# A nanobody against a head-tail adaptor protein

The target, a head-tail adaptor protein from Hyphomicrobiales: MTRPGNFDRVIILERLTKVVQPSGSVKEQWQPLATVRAALIQKSATELLTGFGEEESGTTLFHMHYFAGLTTADRVSYSGTPYDLKEITEIGRRRGLILKATAST

The starting nanobody: QVQLQESGGGLVQPGGSLRLSCAASGSISDNTIVGWYRQAPGKQREPVAISITESYIRYAEPVKGRFTISRDNAQNKVYLQMNSLKPEDTAVYYCWLAPFYSDDGSWGQGTQVTVSS

A model of the two together, with the target as the first chain:
Amino acid sequence: MTRPGNFDRVIILERLTKVVQPSGSVKEQWQPLATVRAALIQKSATELLTGFGEEESGTTLFHMHYFAGLTTADRVSYSGTPYDLKEITEIGRRRGLILKATAST
Amino acid sequence: QVQLQESGGGLVQPGGSLRLSCAASGSISDNTIVGWYRQAPGKQREPVAISITESYIRYAEPVKGRFTISRDNAQNKVYLQMNSLKPEDTAVYYCWLAPFYSDDGSWGQGTQVTVSS
């Protein structure tokens, strides 16, 4: 037990919300939901996903503590880059999440 | 370093089934990636199935619908159920596991599967 998983990265969970503009019009803007600690799952596992018919090279898997209500309509900002959430998988019973994400270009 | 030992290989006729087992010397947890790879003679080792978590599972296209990976974390076991076997499934099958955050993956010794009439 000398080497537990370290959530050594910081990510921002973001949600698209409606914001009234100065003109009176309504636009959707990304707003922060939370800043959380996460870990990156090892690259060999993410590289294998491309070989299984998942055609999104550059897939990143984030591991974090459980967070209620997150959906694939939300996104992750990591090191200033937005990532589209493609899949959210729960670990255990409300213990953690795996976020499958790809960088938005 | 976790040690892995595969078993359950053998000779089987086309259309048959086999269940491979992989015993791990250390703990398998929800934070352990497990997988099965295979290597036919003269070919590169290729992925067959991967289980990131018990619910995040992927299969290589040639085996989809025929093979099922599973695990029993309490018994430190990983399984590969192989149904509707074909001659092209002939290979040495290896189990593999690694923690989420470490490049310290471990390979088994391999078990031969031969599908022949």

The target's site combined a helical face bearing Leu48, Leu49 and Phe52, strands bearing Leu61, His63, Thr89, Ile91 and Ile98, and a loop at Gln42. All structures and binding effects here were computed, and none was measured experimentally. Each round changed the best nanobody so far, the parent. Numbering is sequential, not by an antibody scheme.

## The helical face and CDR2

The first round, I50V+W96Y+D103N, left predicted binding about unchanged. The smaller Val50 kept target Phe52 but lost target Leu48, which the nanobody's Tyr96 picked up, possibly in compensation. Asn103 only grazed the target, and the parent stayed.

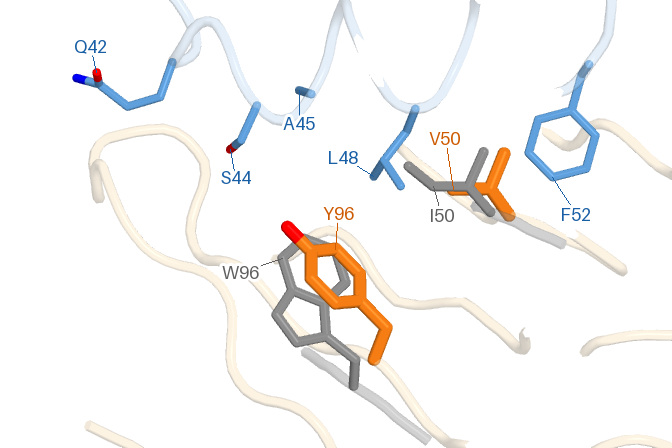
I50V and W96Y near target Leu48 and Phe52, with old side chains gray, new ones orange and target residues blue. Only one of the repeated predictions is pictured each time, with dashes for its possible hydrogen bonds; the text follows the consensus of the predictions, so the two can differ.

S55N+P99L also made little predicted difference and was dropped. Asn55 added a hydrogen bond to the backbone of target Glu90. Leu99 preserved proline's bond to target Gln42, which used the nanobody's backbone.

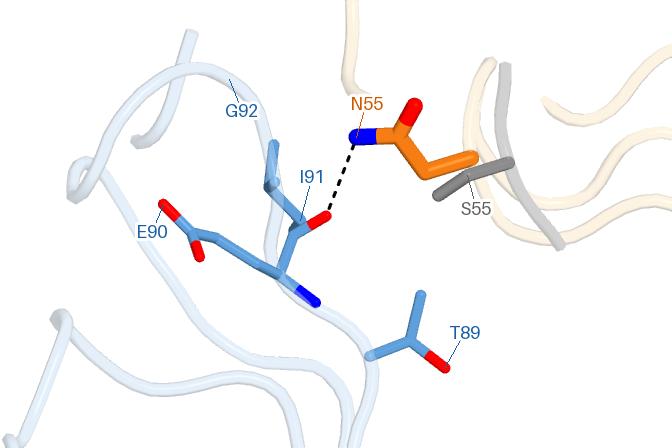
S55N beside target Thr89, Glu90 and Ile91.

Y56F+D103E was predicted to bind more tightly and became the parent. Without its hydroxyl, the ring at 56 still lay against target Leu61, Thr89 and Ile98, and traded Leu49 for Glu87. Phenylalanine may have suited this largely nonpolar patch better, though Glu103, brushing target Gln42 and Ser44, could have contributed.

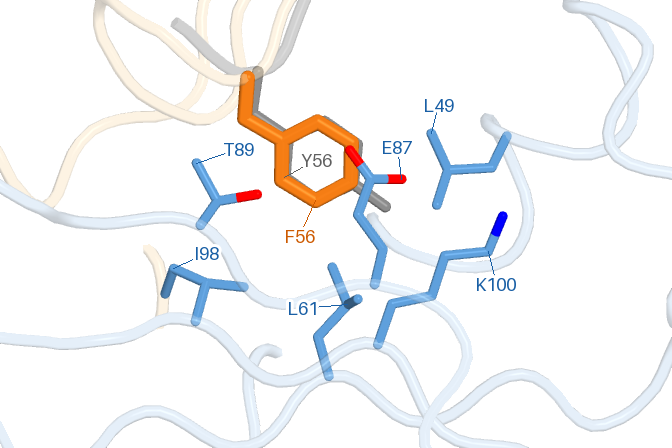
Y56F among target Leu49, Leu61, Glu87, Thr89 and Ile98.

## Around target His63 and Gln42

With Y59V+Y101F, predicted binding was essentially unchanged, so the parent remained. Position 59 barely reached target Phe52 either way. Phe101 gave up tyrosine's hydrogen bond to target His63 but kept Ala39 and met Gly5, suggesting that the hydroxyl was dispensable.

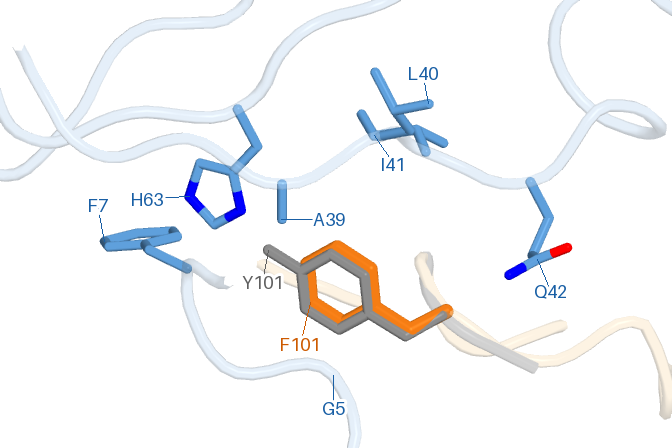
Y101F near target Gly5, Ala39 and His63.

D30N+F100Y was disfavored by the calculation and discarded. In the parent, Asp30 rested on target Ile91, while Phe100 sat against target Ile41, His63 and Ile98. Removing a charge or adding a hydroxyl there might have hurt, but the variant had no reliable pose to inspect.

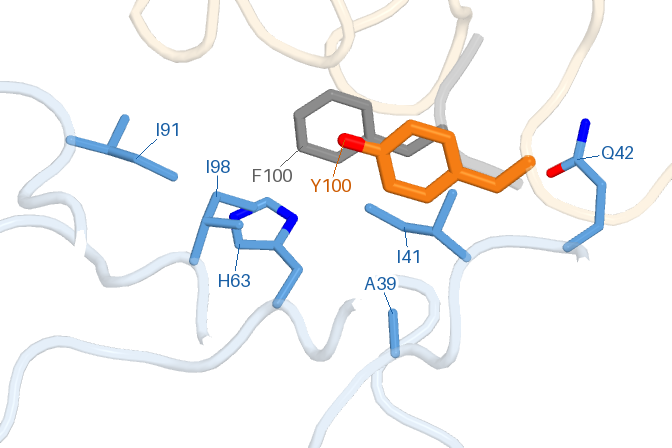
F100Y among target Ile41, Gln42, His63 and Ile98.

I33Y+E103Y brought a large predicted loss and was set aside. The nanobody's Ile33 had skimmed target Ile41 and Ala45, and its Glu103 had skimmed Gln42 and Ser44. Bulky rings may not have fitted, although the model could not place this variant confidently.

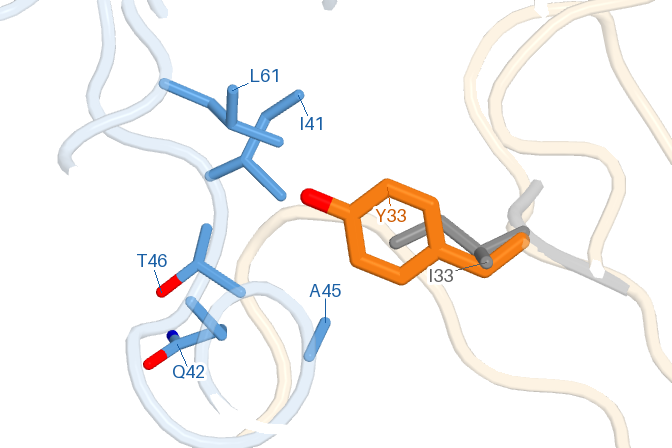
I33Y, laid onto the parent's pose, near target Ile41, Gln42 and Ala45.

## CDR2 along the strands

For T53I+F56Y, predicted binding was reduced, and the parent stayed. Ile53 added target Ile98 to its contact with Ile91, but the restored Tyr56 kept only Thr89, losing Leu61, Glu87 and Ile98. The nanobody's Asp30 also left target Ile91.

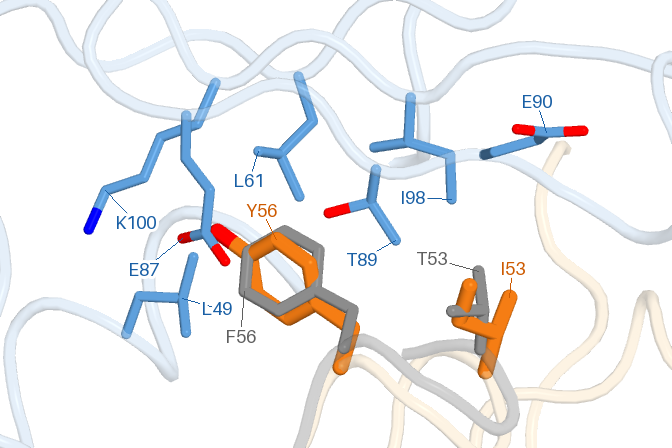
F56Y and T53I near target Leu61, Thr89 and Ile98.

T53I+S55N came out level with the parent in the calculation and was not kept. Ile53 spread across target Thr89, Ile91 and Ile98, while Asn55 bonded to the backbone of target Glu90, as serine did in this parent. Since isoleucine was tolerated here, tyrosine at 56 was the likelier cause of the previous loss.

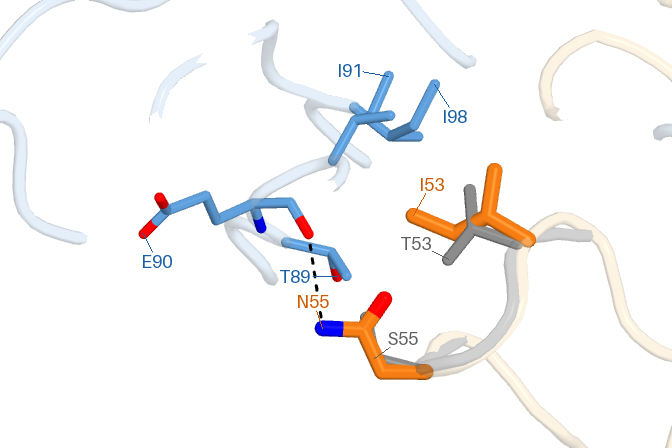
T53I and S55N beside target Thr89, Glu90, Ile91 and Ile98.

The calculation favored N31R+T53A, which became the parent. The long Arg31 lay against target His63, which asparagine had hardly reached. Ala53 drew back from target Ile91, and the nanobody's Tyr101 lost its packing on target His63. The arginine contact was a plausible source of the gain, but neither change was tested alone.

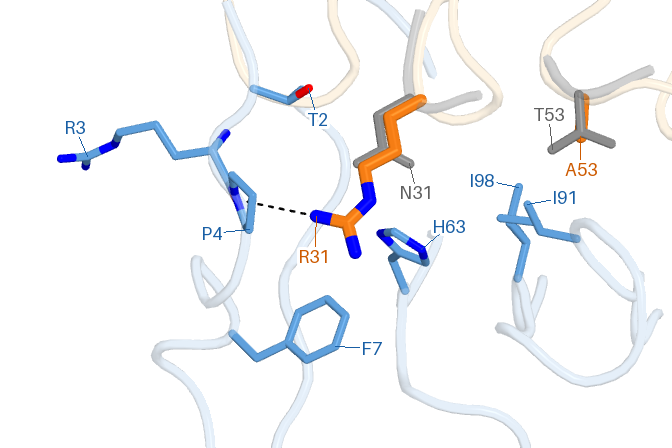
N31R and T53A with target Phe7, His63, Ile91 and Ile98.

S55G+I57L+P99G gave a further predicted gain and was carried forward. Gly55 only brushed target Thr89, and positions 57 and 99 made no steady contact before or after. The contacts did not explain this result; glycine may have let the loops settle differently.

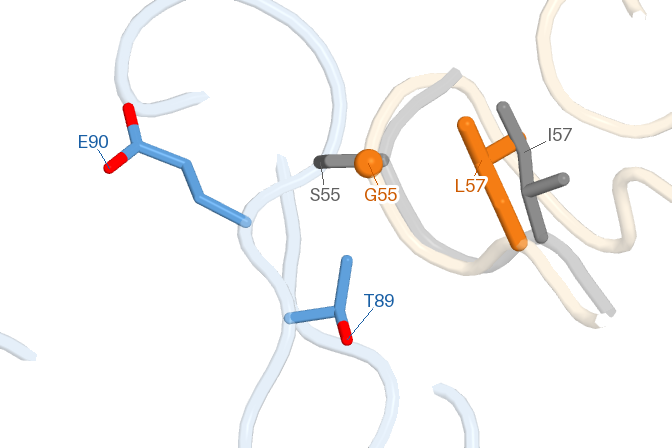
S55G and I57L near target Thr89 and Glu90.

D30F+R31E+R58L was predicted to bind more weakly and was dropped. Phe30 lost aspartate's salt bridge to target Arg95, while Glu31 still met target His63. Leu58 lay on target Leu48, Leu49 and Phe52 but forfeited arginine's salt bridges to Glu54 and Glu87. The nanobody's Phe56 also lost target Thr89 and Lys100. Added hydrophobic contact apparently did not repay these losses.

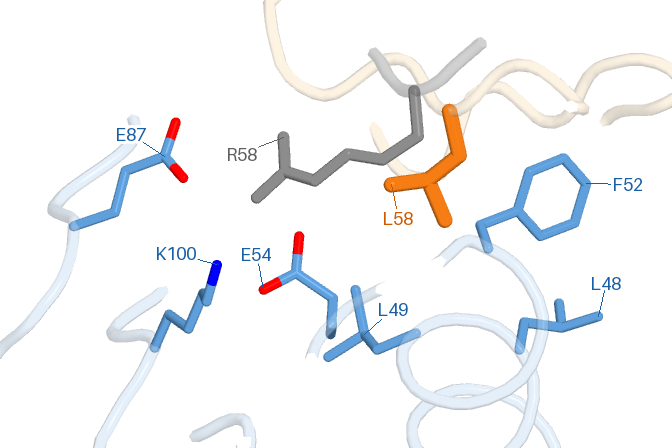
R58L among target Leu48, Leu49, Phe52, Glu54 and Glu87.

## The hydrophobic and aromatic contacts

Predicted binding fell sharply with I50E+Y101N, so the parent remained. Ile50 had covered target Leu48 and Phe52, a poor setting for a charge, and Tyr101 had lain along target Ala39, Leu40 and Ile41. Either change could have been responsible, and no dependable pose emerged.

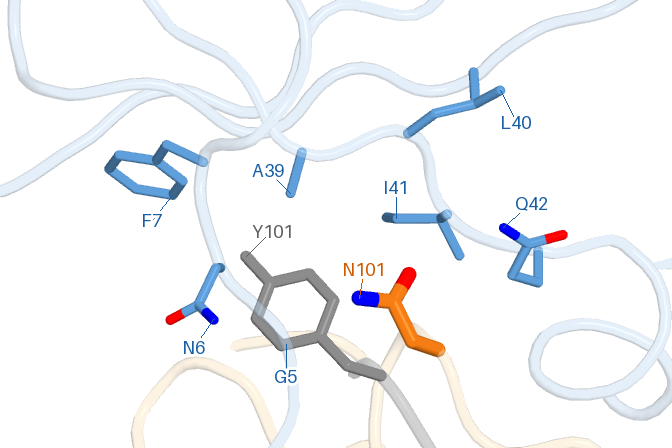
Y101N near target Ala39, Leu40 and Ile41.

R58I+F100V+Y101L was strongly disfavored by the calculation and discarded. It removed the arginine that paired with target Glu54 and Glu87, along with both CDR3 rings around target Ile41 and His63. Smaller aliphatic groups probably could not replace them, though the pose was uncertain.

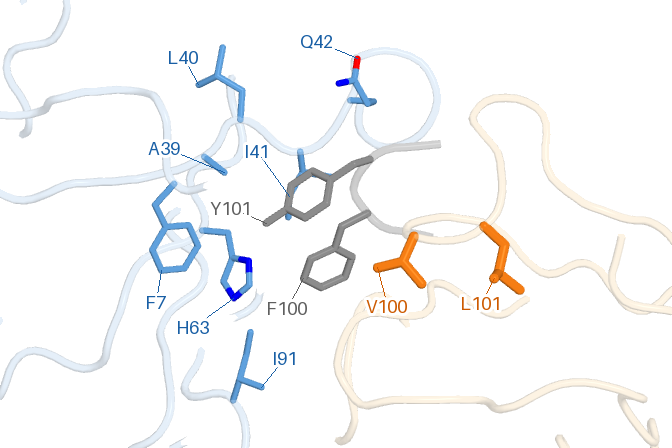
Y101L and F100V, laid onto the parent's pose, near target Ala39, Ile41 and His63.

R31Y+F56W was another large predicted loss, and the parent stayed. Arg31 had rested on target His63, and Phe56 among target Leu49, Leu61, Thr89, Ile98 and Lys100. Tryptophan may have been too large, but without a trustworthy pose, Tyr31 could not be ruled out.

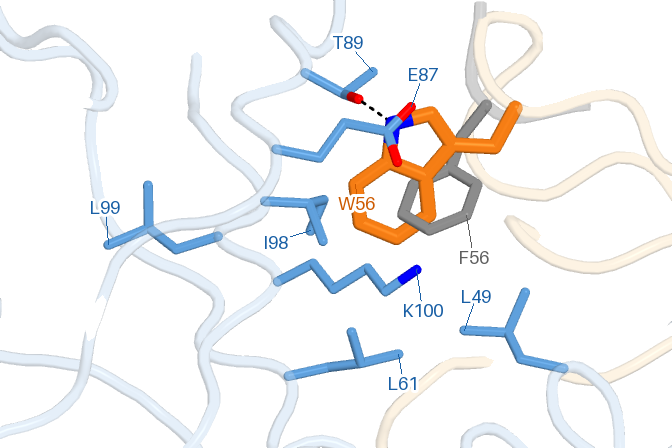
F56W among target Leu49, Leu61, Thr89 and Ile98.

F100G+Y101L+E103D was predicted to bind far more weakly and was set aside. Gly100 lost the packing on target Ile41, His63 and Ile98 and the backbone bond to Gln42, while Leu101 only grazed the target. Asp103 gained hydrogen bonds to target Gln42 and Ser44, and the nanobody's Arg31 and Ala53 found new contacts, but these seemingly could not replace the rings.

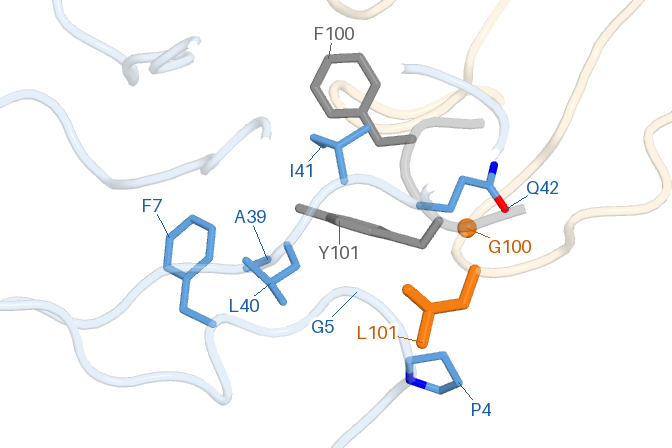
Y101L and F100G near target Ala39, Ile41 and Gln42.

## The CDR3 flanks and the helical face

With A98G+G105E, predicted binding was improved, and the variant became the parent. Neither position touched the target steadily, before or after. Elsewhere, the nanobody's Ile33 gained target Leu48, while its Phe56 lost target Lys100 and its Tyr101 lost target Leu40. The effect was presumably indirect, perhaps through loop shape.

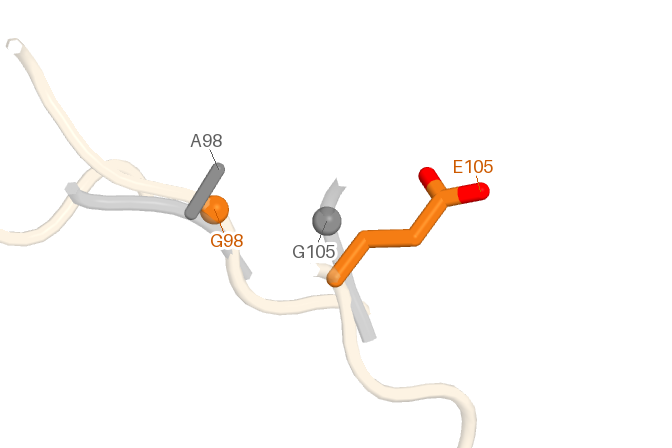
A98G and G105E, with no target residue close enough to be drawn.

R31K+I50M+Y59F reduced predicted binding greatly and was not kept. Lys31 held target His63 but lost Gly5. Met50 still covered target Leu48 and Phe52, and Phe59 remained marginal, while the nanobody's Ile33 lost target Leu48. Such modest shifts did not account for the size of the loss.

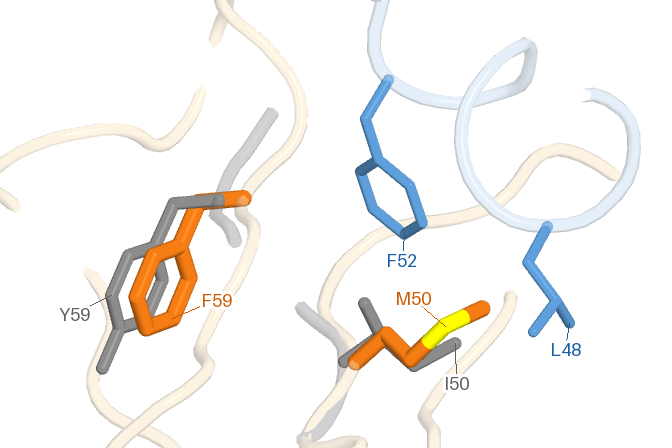
I50M and Y59F near target Leu48 and Phe52.

## What this target wants

The best design carried N31R+T53A+S55G+Y56F+I57L+A98G+P99G+D103E+G105E. It was predicted to bind far more tightly than the starting nanobody, with a confidently modelled interface.

Its sequence: QVQLQESGGGLVQPGGSLRLSCAASGSISDRTIVGWYRQAPGKQREPVAISIAEGFLRYAEPVKGRFTISRDNAQNKVYLQMNSLKPEDTAVYYCWLGGFYSEDESWGQGTQVTVSS

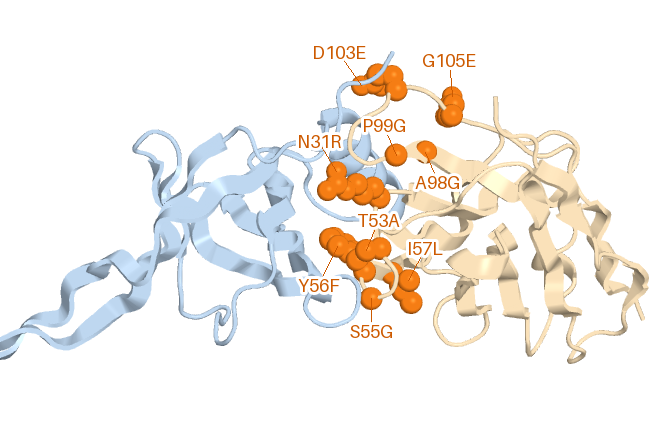
The final complex, with the target pale blue, the nanobody pale orange and side chains that differ from the start as orange spheres.

The predictions favored hydrophobic cover for target Leu48 and Phe52, supplied mainly by the nanobody's Ile33, Pro47, Ile50 and Trp96. On the strands, they favored phenylalanine at nanobody position 56, against target Leu61 and Ile98, and at position 100, against target Ile41, His63 and Ile98. Position 101 suited an aromatic ring, with or without its hydroxyl, while the CDR3 backbone bonded to target Gln42.

Around these contacts, the favored designs paired the nanobody's Asp30 with target Arg95, its Arg58 with target Glu54 and Glu87, and its Arg31 with target His63. Small residues at nanobody positions 53, 55, 98 and 99 accompanied predicted gains.

Because changes came in groups, individual roles remained inferences. With that caveat, the predictions argued against enlarging the rings at 56 or 100, replacing those at 100 and 101 with smaller side chains, putting a charge at 50, or trading the salt bridges for hydrophobic contact.